# Fitting a helical minibinder to an archaeal TIGR04076 protein

A tryptophan in a loop is the most distinctive residue of this site on the target, a TIGR04076 family protein from Archaea. Its broad ring offers a surface for packing, and its ring nitrogen can donate a hydrogen bond. Nearby lie a helical stretch, a strand and a loop bearing an aspartate.

Target sequence: MYKLILEVTQVPKKCAAGYKIGDKIVIEDPKIMLNESTNVCLYALSSLMPYLTPLSRELMKDDWMSNVTELSCQDPSDAVRFRVTRVKSTP

Starting minibinder: GVDISNMSRREIIREIERLIAEAERRGVPPEDLAFFRRDLRMRFGRRMALAHYNSIQQMLRYAQ

The two are predicted to dock like this:
């Protein structure tokens, strides 16, 4: 299993959720780690959801998910962007 | 590409459907698309539809 760290690297001119560069959302499936995370925007969560559980698992080298390094919540031109880091978790 | 800024909710949903079909043609596994297919049946407002559009669009950026 992998711990996911989503770090904000870009914020739009106006962000209703109030994200700042460096803010984090940390996922340890099945939990969003509230004590390691900022507020979670509903629309960001919706945009990210299809990626969160696959990225928490071991990925084969030829899996297209293995190439995911950045995700965004809305139109890429004026959106919150997150750098995706996967950290192998040991129980 | 497509200018999403002027699209209605219905137009955004139809565009998501088109992008799902494109992901299938590129070989994205069905289990990676299941989320989008199920959620398209929900009563989304425009902002949530845009969130789903952005999600599938960025998948295509990484899929072959």
């Amino acid at each position: 299993m992998y711990k996911l760290i989503l770090e904000v690297t870009q914020v739009p001119k106006k962000c209703a959720a109030g994200y700042k560069i460096g803010d984090k959302i940390v996922i340890e499936d099945p939990k969003i780690m509230l004590n390691e995370s900022t507020n979670v925007c509903l629309y960001a969560l919706s945009s990210l959801m299809p990626y969160l559980t696959p990225l928490s698992r071991e990925l084969m080298k030829d899996d297209w998910m293995s190439n995911v390094t950045e995700l965004s919540c809305q139109d890429p031109s004026d959106a919150v962007r997150f750098r995706v880091t996967r950290v192998k978790s040991t129980p | 590409g497509v200018d999403i800024s002027n699209m209605s909710r219905r137009e955004i949903i139809r565009e998501i459907e088109r992008l799902i079909a494109e992901a299938e043609r590129r070989g994205v596994p069905p289990e990676d698309l299941a989320f989008f297919r199920r959620d398209l049946r929900m009563r989304f407002g425009r902002r949530m539809a845009l969130a789903h559009y952005n999600s599938i669009q960025q998948m295509l950026r990484y899929a072959q």

All structures and binding effects described here are computed, not measured.

The binder's third helix runs from target Y43 past Y51 to W64, also meeting the target's E70–S72 strand. Its second helix covers target P50 and reaches W64. Every swap is in the binder, and each trial starts from the running best.

## The tryptophan loop and the third helix

Trial 1 combines P29K, D32E, R61F and Y62H. The predicted effect is a looser hold on the target. Originally, binder D32 and Y62 both rest against target W64, D32 hydrogen bonds to it, and Y62 bonds to the backbone of target E70. Binder P29 and R61 only graze the site. The variant cannot be placed reliably, so disruption around the tryptophan is only a possible cause.

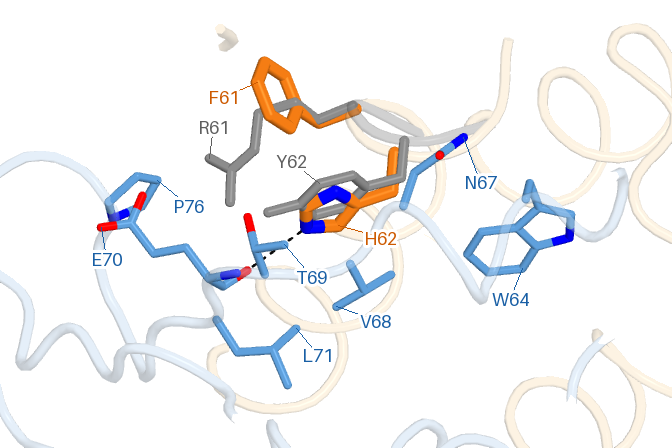
Y62H and R61F are shown near target W64, E70 and P76, with old side chains gray, new ones orange and target residues blue. The close-ups each come from a single predicted structure, whose polar contacts are dashed; the description keeps to bonds found in a majority of the models.

In trial 2, N54F and A63V leave the modelled hold tighter. Both sit in the third helix. Binder N54 lay against target Q74, and the phenylalanine extends that contact to D75. Valine presses on target W64, which alanine scarcely reached. Larger nonpolar side chains plausibly cover more surface at both spots, though neither swap is tested alone. Both are carried forward.

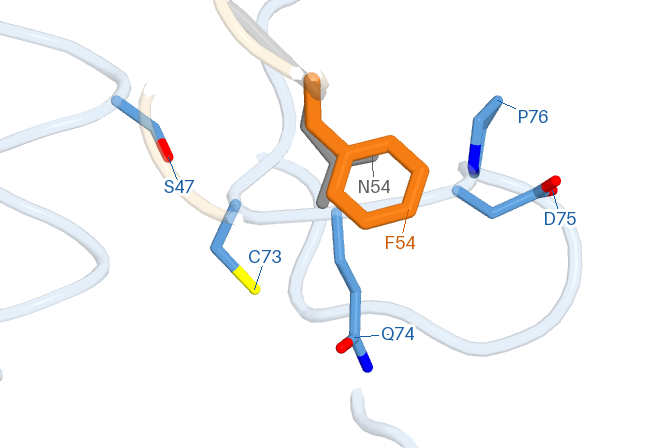
N54F is shown beside target Q74, D75 and P76.

Trial 3, with R47G and Q58R, is predicted to perform worse than the running best. Binder R47 lay along target Y43, while binder Q58 fitted against target Y51 and L71 and hydrogen bonded to the S72 backbone. No dependable arrangement emerges for the variant. Glycine removes a side chain and tends to destabilize helices, and arginine may be too long for glutamine's niche.

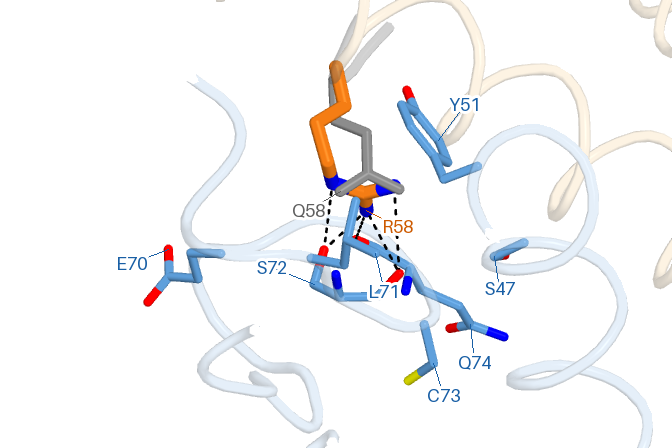
Q58R appears among target Y51, L71 and S72.

In trial 4, the V28I and V63E variant has a weaker computed hold. Binder loop position 28 just brushes target W64 with either residue, but glutamate at 63 gives up valine's close contact with that ring. Binder Q58 also trades packing against target Y51 for another hydrogen bond to S72, as binder M59 takes up contact with that tyrosine. The likeliest reading is that a carboxylate suits the tryptophan poorly here.

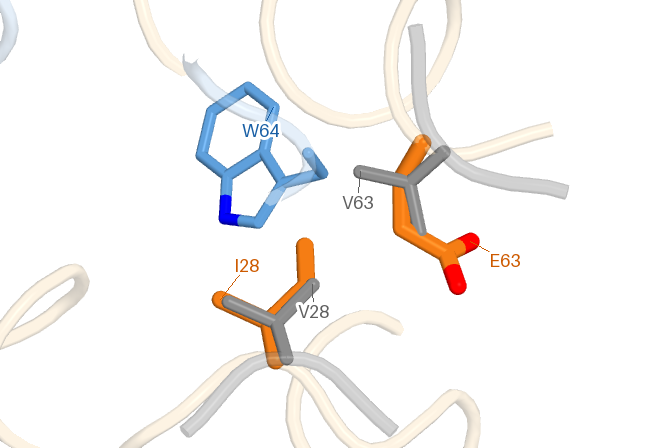
V63E and V28I are drawn with target W64.

Trial 5 brings A51E, F54W, M59E and Y62H. The expected effect is a far looser hold. Binder A51 sat tight against target Y43, with a backbone hydrogen bond to S47. Binder M59 and Y62 leaned on target W64, and binder F54 covered target Q74 and D75. The new contacts are uncertain, but pushing negative charges into closely packed positions is probably costly.

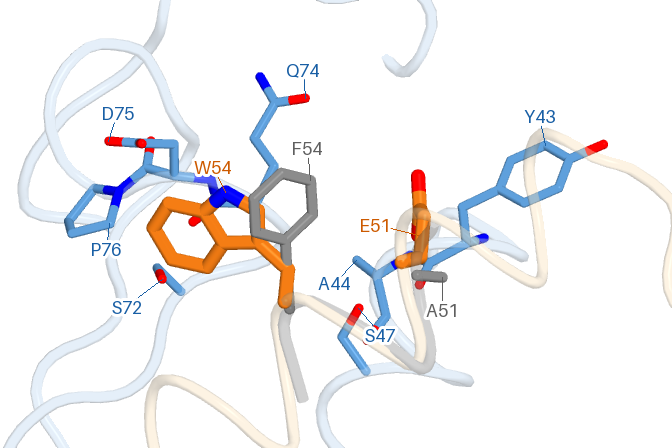
A51E and F54W, laid onto the earlier design's pose, are shown near target Y43, S47 and Q74.

In trial 6, V28L, M48I, Q58F and V63L leave the predicted hold much looser. Binder M48 had contacted target Y43 and S46, while both valines faced target W64. Phenylalanine at 58 cannot make glutamine's hydrogen bond to the target strand, and branched isoleucine is less adaptable than methionine. Either could matter, but there is no trustworthy structure to decide.

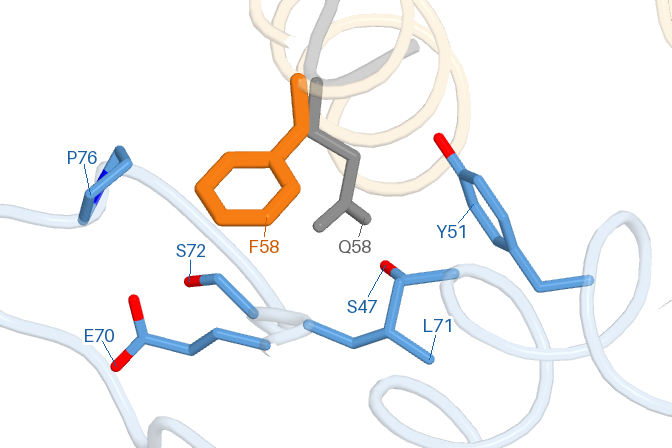
Q58F is shown with target Y51, L71 and S72.

## The target's helical face and its neighbours

Trial 7, carrying D32P, R47K, M48Y and Q58L, is computed to perform worse than the running best. Proline removes the side chain that hydrogen bonded to target W64, and leucine removes the one that bonded to target S72. The other swaps reshape the binder's contact with target Y43. Since the variant's position is unresolved, these remain candidate explanations.

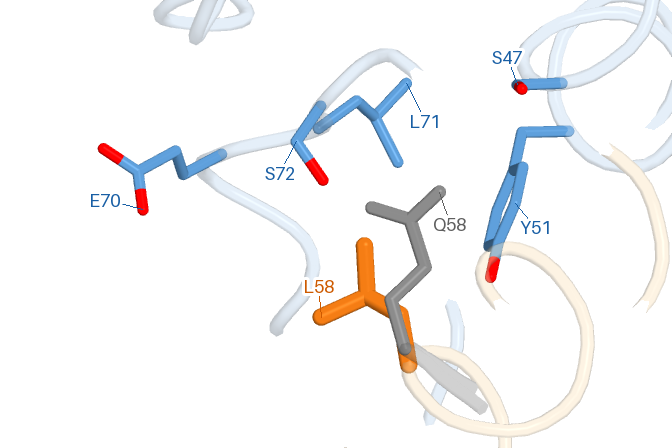
Q58L appears beside target Y51, L71 and S72.

In trial 8, the F36H, R38Q and F54N variant has a weaker predicted hold. In the second helix, histidine keeps phenylalanine's contact with target P50, and position 38 has no lasting partner either way. The restored binder N54 hydrogen bonds to target S72 and C73 but no longer covers D75. Binder I4 and Q58 gain contacts with target P76 and S47, respectively. Together with trial 2, this suggests that a ring at 54 is worth more than added hydrogen bonds, which must compete with water.

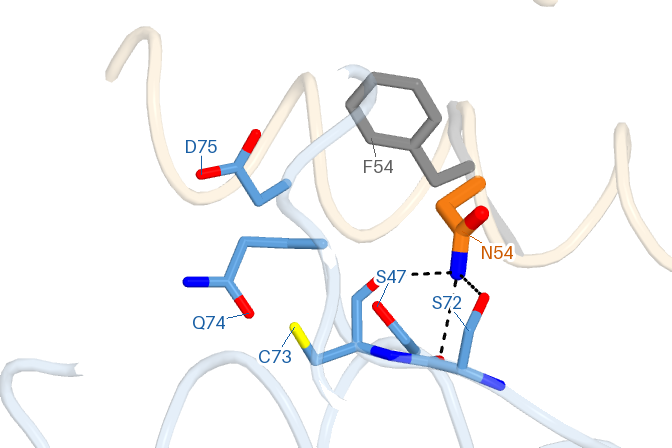
F54N is drawn with target S72, C73, Q74 and D75.

Trial 9 pairs R47F with M59Y. The modelled effect is a far looser hold. Binder R47 had rested on target Y43, and binder M59 had nestled against target W64 with a backbone hydrogen bond to Y51. A rigid ring may not fit where flexible methionine did, although the variant yields no reliable complex and R47F could also contribute.

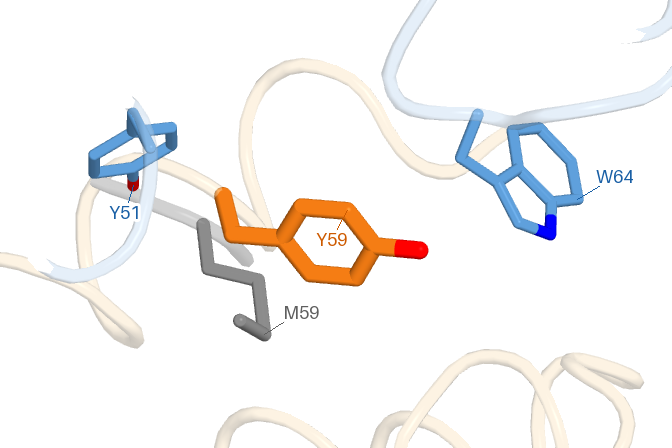
M59Y is shown with target Y51 and W64.

In trial 10, F35V, D39M, L50K and Q57R leave the computed hold tighter. In the second helix, valine at 35 keeps contact with target P50 but lets go of M49, while methionine at 39 reaches P50, where aspartate had no stable partner. In the third helix, position 50 stays out of contact, and the new binder R57 forms a salt bridge with target D75. Binder R61 also pairs with target E70. Nonpolar cover for the proline and complementary charges may both help. All four swaps join the running best.

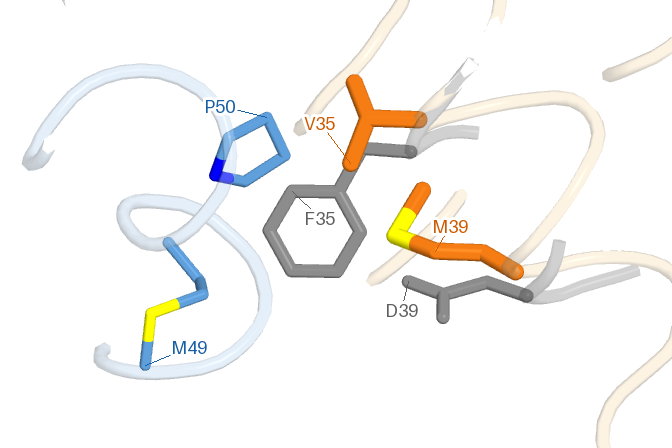
F35V and D39M appear beside target M49 and P50.

Trial 11, with P29I, R47L, Q58L and Y62F, is predicted to perform far worse than the running best. Binder position 29 loses only a glancing contact, and the other three keep their packing partners. What disappears is hydrogen bonding to the target backbone, from binder Q58 to target S47 and S72 and from binder Y62 to target E70. Covering backbone groups without satisfying them may explain the cost.

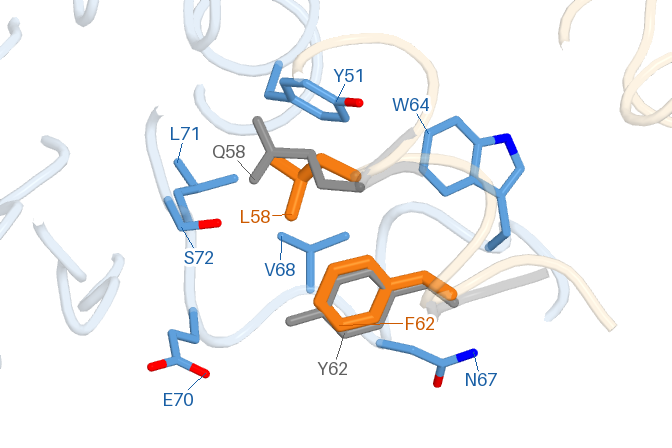
Y62F and Q58L are shown with target Y51, W64, E70 and S72.

In trial 12, the F54I, Q58H, R61K and V63K variant has a much weaker modelled hold. Many contacts survive: isoleucine meets target Q74 and now S47, histidine bonds to target S72 though no longer to S47, and binder K61 still pairs with target E70. However, target D75 loses both the phenyl ring and its salt bridge, binder A51 slips off target Y43, and a charged lysine now lies on target W64. Keeping a hydrogen bond to the strand is apparently not enough.

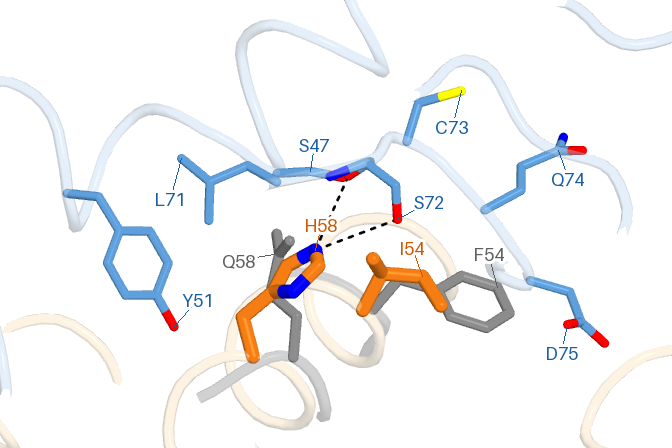
Q58H and F54I are drawn near target Y51, S72, Q74 and D75.

Trial 13 introduces I13V, F36S and R38Q. The predicted effect is a tighter hold. Binder positions 13, in the first helix, and 38 make no persistent target contact, and serine at 36 nearly abandons target P50. Meanwhile binder V28, V35 and M39 gain packing against target W64, M49 and S46, respectively. Removing a bulky ring may let the second helix settle closer, outweighing the lost links from binder Q58 to target S47 and binder R61 to target E70. All three swaps are kept.

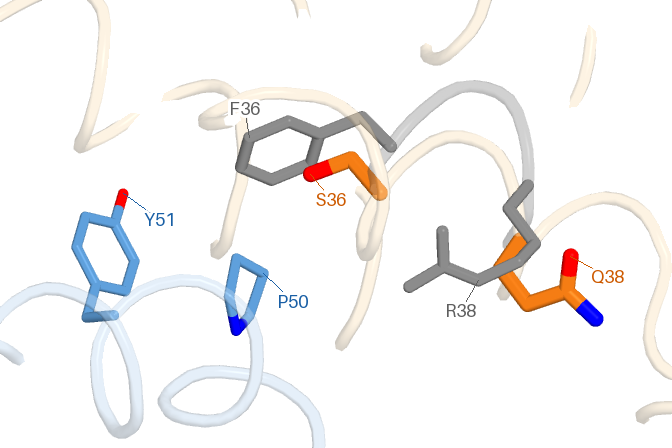
F36S and R38Q are shown with target P50 and Y51.

## The strand edge and the flanking aromatics

In trial 14, D32Q, R57Y, Q58E and Y62L leave the expected hold far looser. Binder D32 sat near the like charge of target D63, which glutamine should relieve. But tyrosine cannot keep the salt bridge to target D75, and neither glutamate nor leucine has a side chain that donates a hydrogen bond to the target strand. With no clear placement for the variant, the cause stays open.

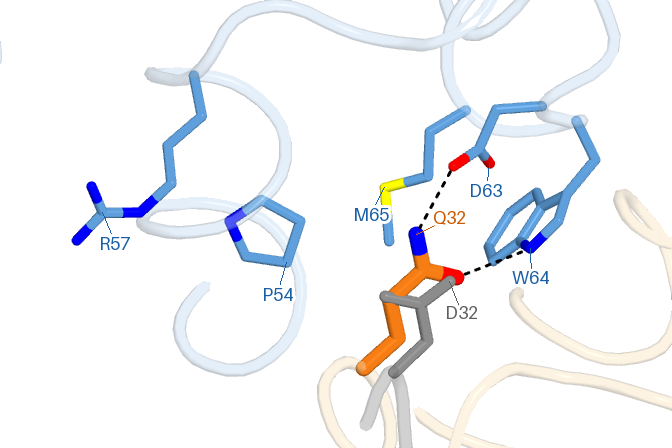
D32Q appears near target R57, D63 and W64.

Trial 15, with H52L and Y62I, is predicted to perform on par with the running best. Leucine at 52 in the third helix drops histidine's hydrogen bond to target S46 and only skims P50. Isoleucine at 62 gives up target N67 and the E70 hydrogen bond, keeps W64 and V68, and adds Y51. Elsewhere the salt bridge to target D75 goes, while binder D32 meets target P54 and binder Q58 adds a bond to target S72. Gains seem to balance losses, and the running best stays as it is.

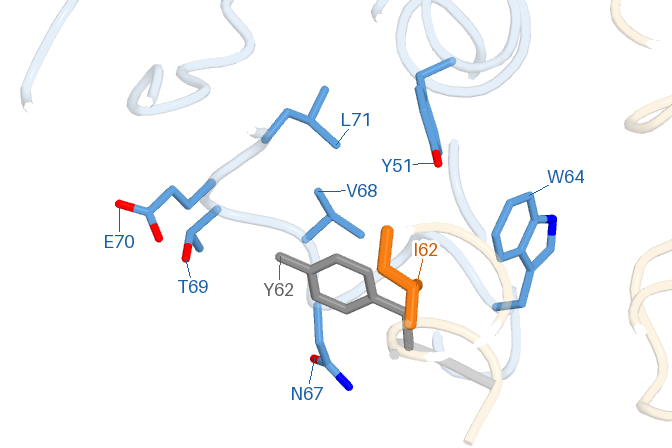
Y62I is shown among target Y51, W64, V68 and E70.

In trial 16, the Q58L and Y62F variant has a much weaker computed hold. Both positions stop hydrogen bonding to the target strand, binder residues 58 and 59 lose their packing against target Y51, and the salt bridge to target D75 breaks. Binder F54 does gain target P76. Because trial 15 tolerated losing the tyrosine hydroxyl and that salt bridge, suspicion falls on Q58L, although phenylalanine also lacks isoleucine's compensating contact with target Y51.

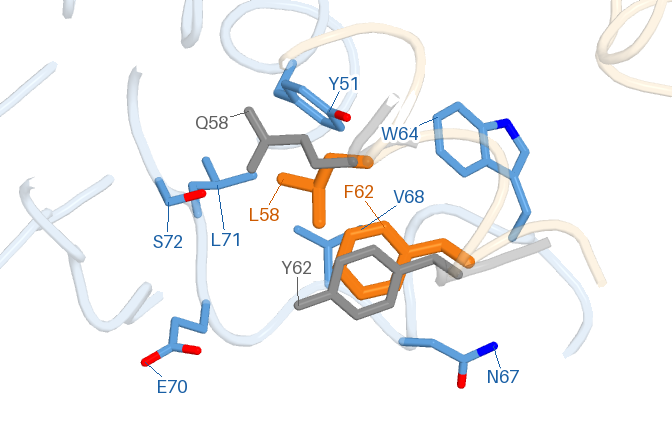
Y62F and Q58L are drawn beside target Y51, E70, L71 and S72.

Trial 17 combines S36N, R47Y, M48E and Y62F. The modelled effect is a far looser hold. Asparagine restores contact with target P50, tyrosine stays on target Y43, and binder R61 again pairs with target E70. Against that, glutamate at 48 loses target S46 and sets a charge against Y43, while phenylalanine at 62 loses the strand hydrogen bond without finding a new partner. These are plausible costs, but the contacts do not fully explain so large a drop.

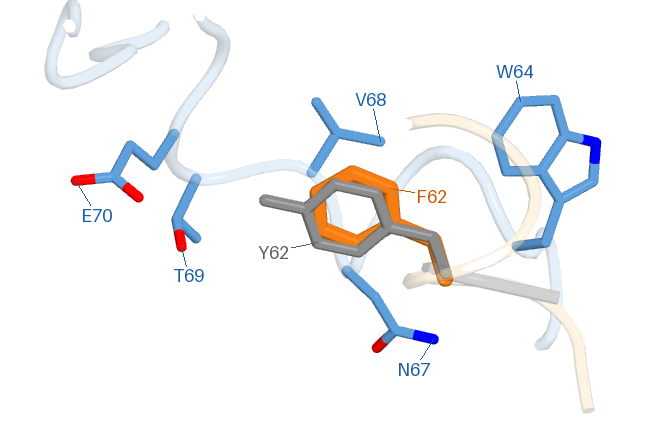
Y62F appears with target W64, N67, V68 and E70.

In trial 18, V35L, R47Q, M48E and Q58A leave the predicted hold much looser. Binder V35 had covered target M49 and P50, and binder R47 and M48 had shared target Y43. No convincing bound structure results. Alanine is probably too short to replace glutamine at the strand, and glutamate may again be a poor neighbour for the target's tyrosine.

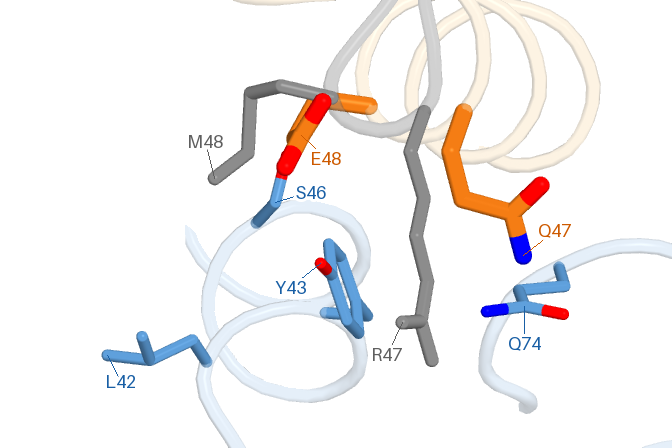
M48E and R47Q are shown near target Y43 and S46.

Trial 19, with I16T, R43S, H52L and Y62I, is predicted to perform better than the running best. As in trial 15, leucine gives up the hydrogen bond to target S46, isoleucine nestles against target Y51, W64 and V68, binder D32 gains target P54, and the salt bridge to target D75 goes. Binder V35 also leaves target P50. The sequence differs from that trial only by I16T in the first helix and R43S in a loop, so this pair appears to tip the balance. Neither position has a lasting target contact, so the interface does not explain the gain. All four swaps are kept.

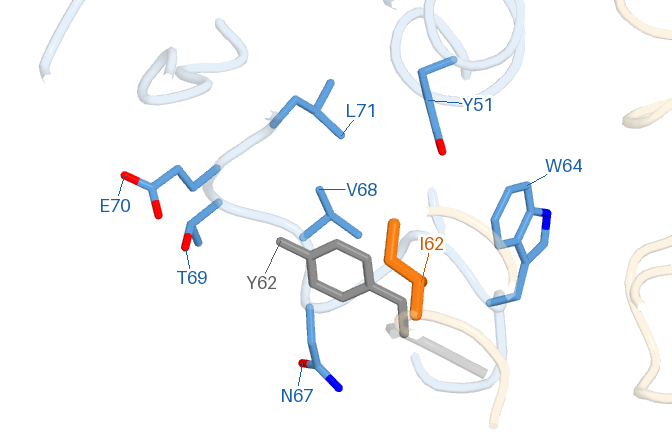
Y62I is drawn with target Y51, W64 and V68.

## The whole interface

The design from trial 19 is the best overall, and its predicted binding is far better than that of the start.

Final sequence: GVDISNMSRREIVRETERLIAEAERRGVPPEDLAVSRQMLRMSFGRRMAKALYFSIRQMLRIVQ

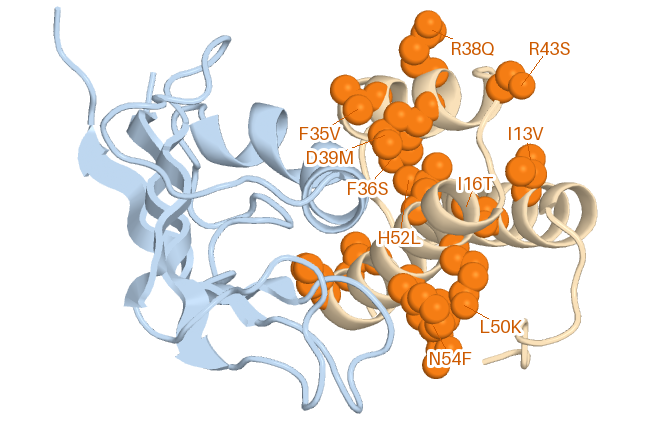
The whole final complex is shown with the target pale blue, the binder pale orange and side chains that differ from the start as orange spheres.

The predictions favor nonpolar, nonaromatic side chains around target W64, supplied by binder V28, M59, I62 and V63, with D32 as a hydrogen bond partner. Binder M59 and I62 also reach target Y51. At the strand they favor binder Q58, which combines packing with a hydrogen bond to the target S72 backbone. Every variant replacing it fares worse, though it is never swapped alone.

Along the target's helical face, the favored binder keeps small A51 and S55 near target S47, long R47 and M48 on target Y43, and nonpolar V35 and M39 on target M49, with a small residue at binder position 36. Binder F54 covers target Q74 and D75, whereas salt bridges to target D75 and E70 appear optional.

Judging from combined swaps, the predictions argue against charges at binder positions 48, 51, 59 and 63, against an aromatic ring at 59, and against giving up a hydrogen bond to the target strand without gaining packing in return.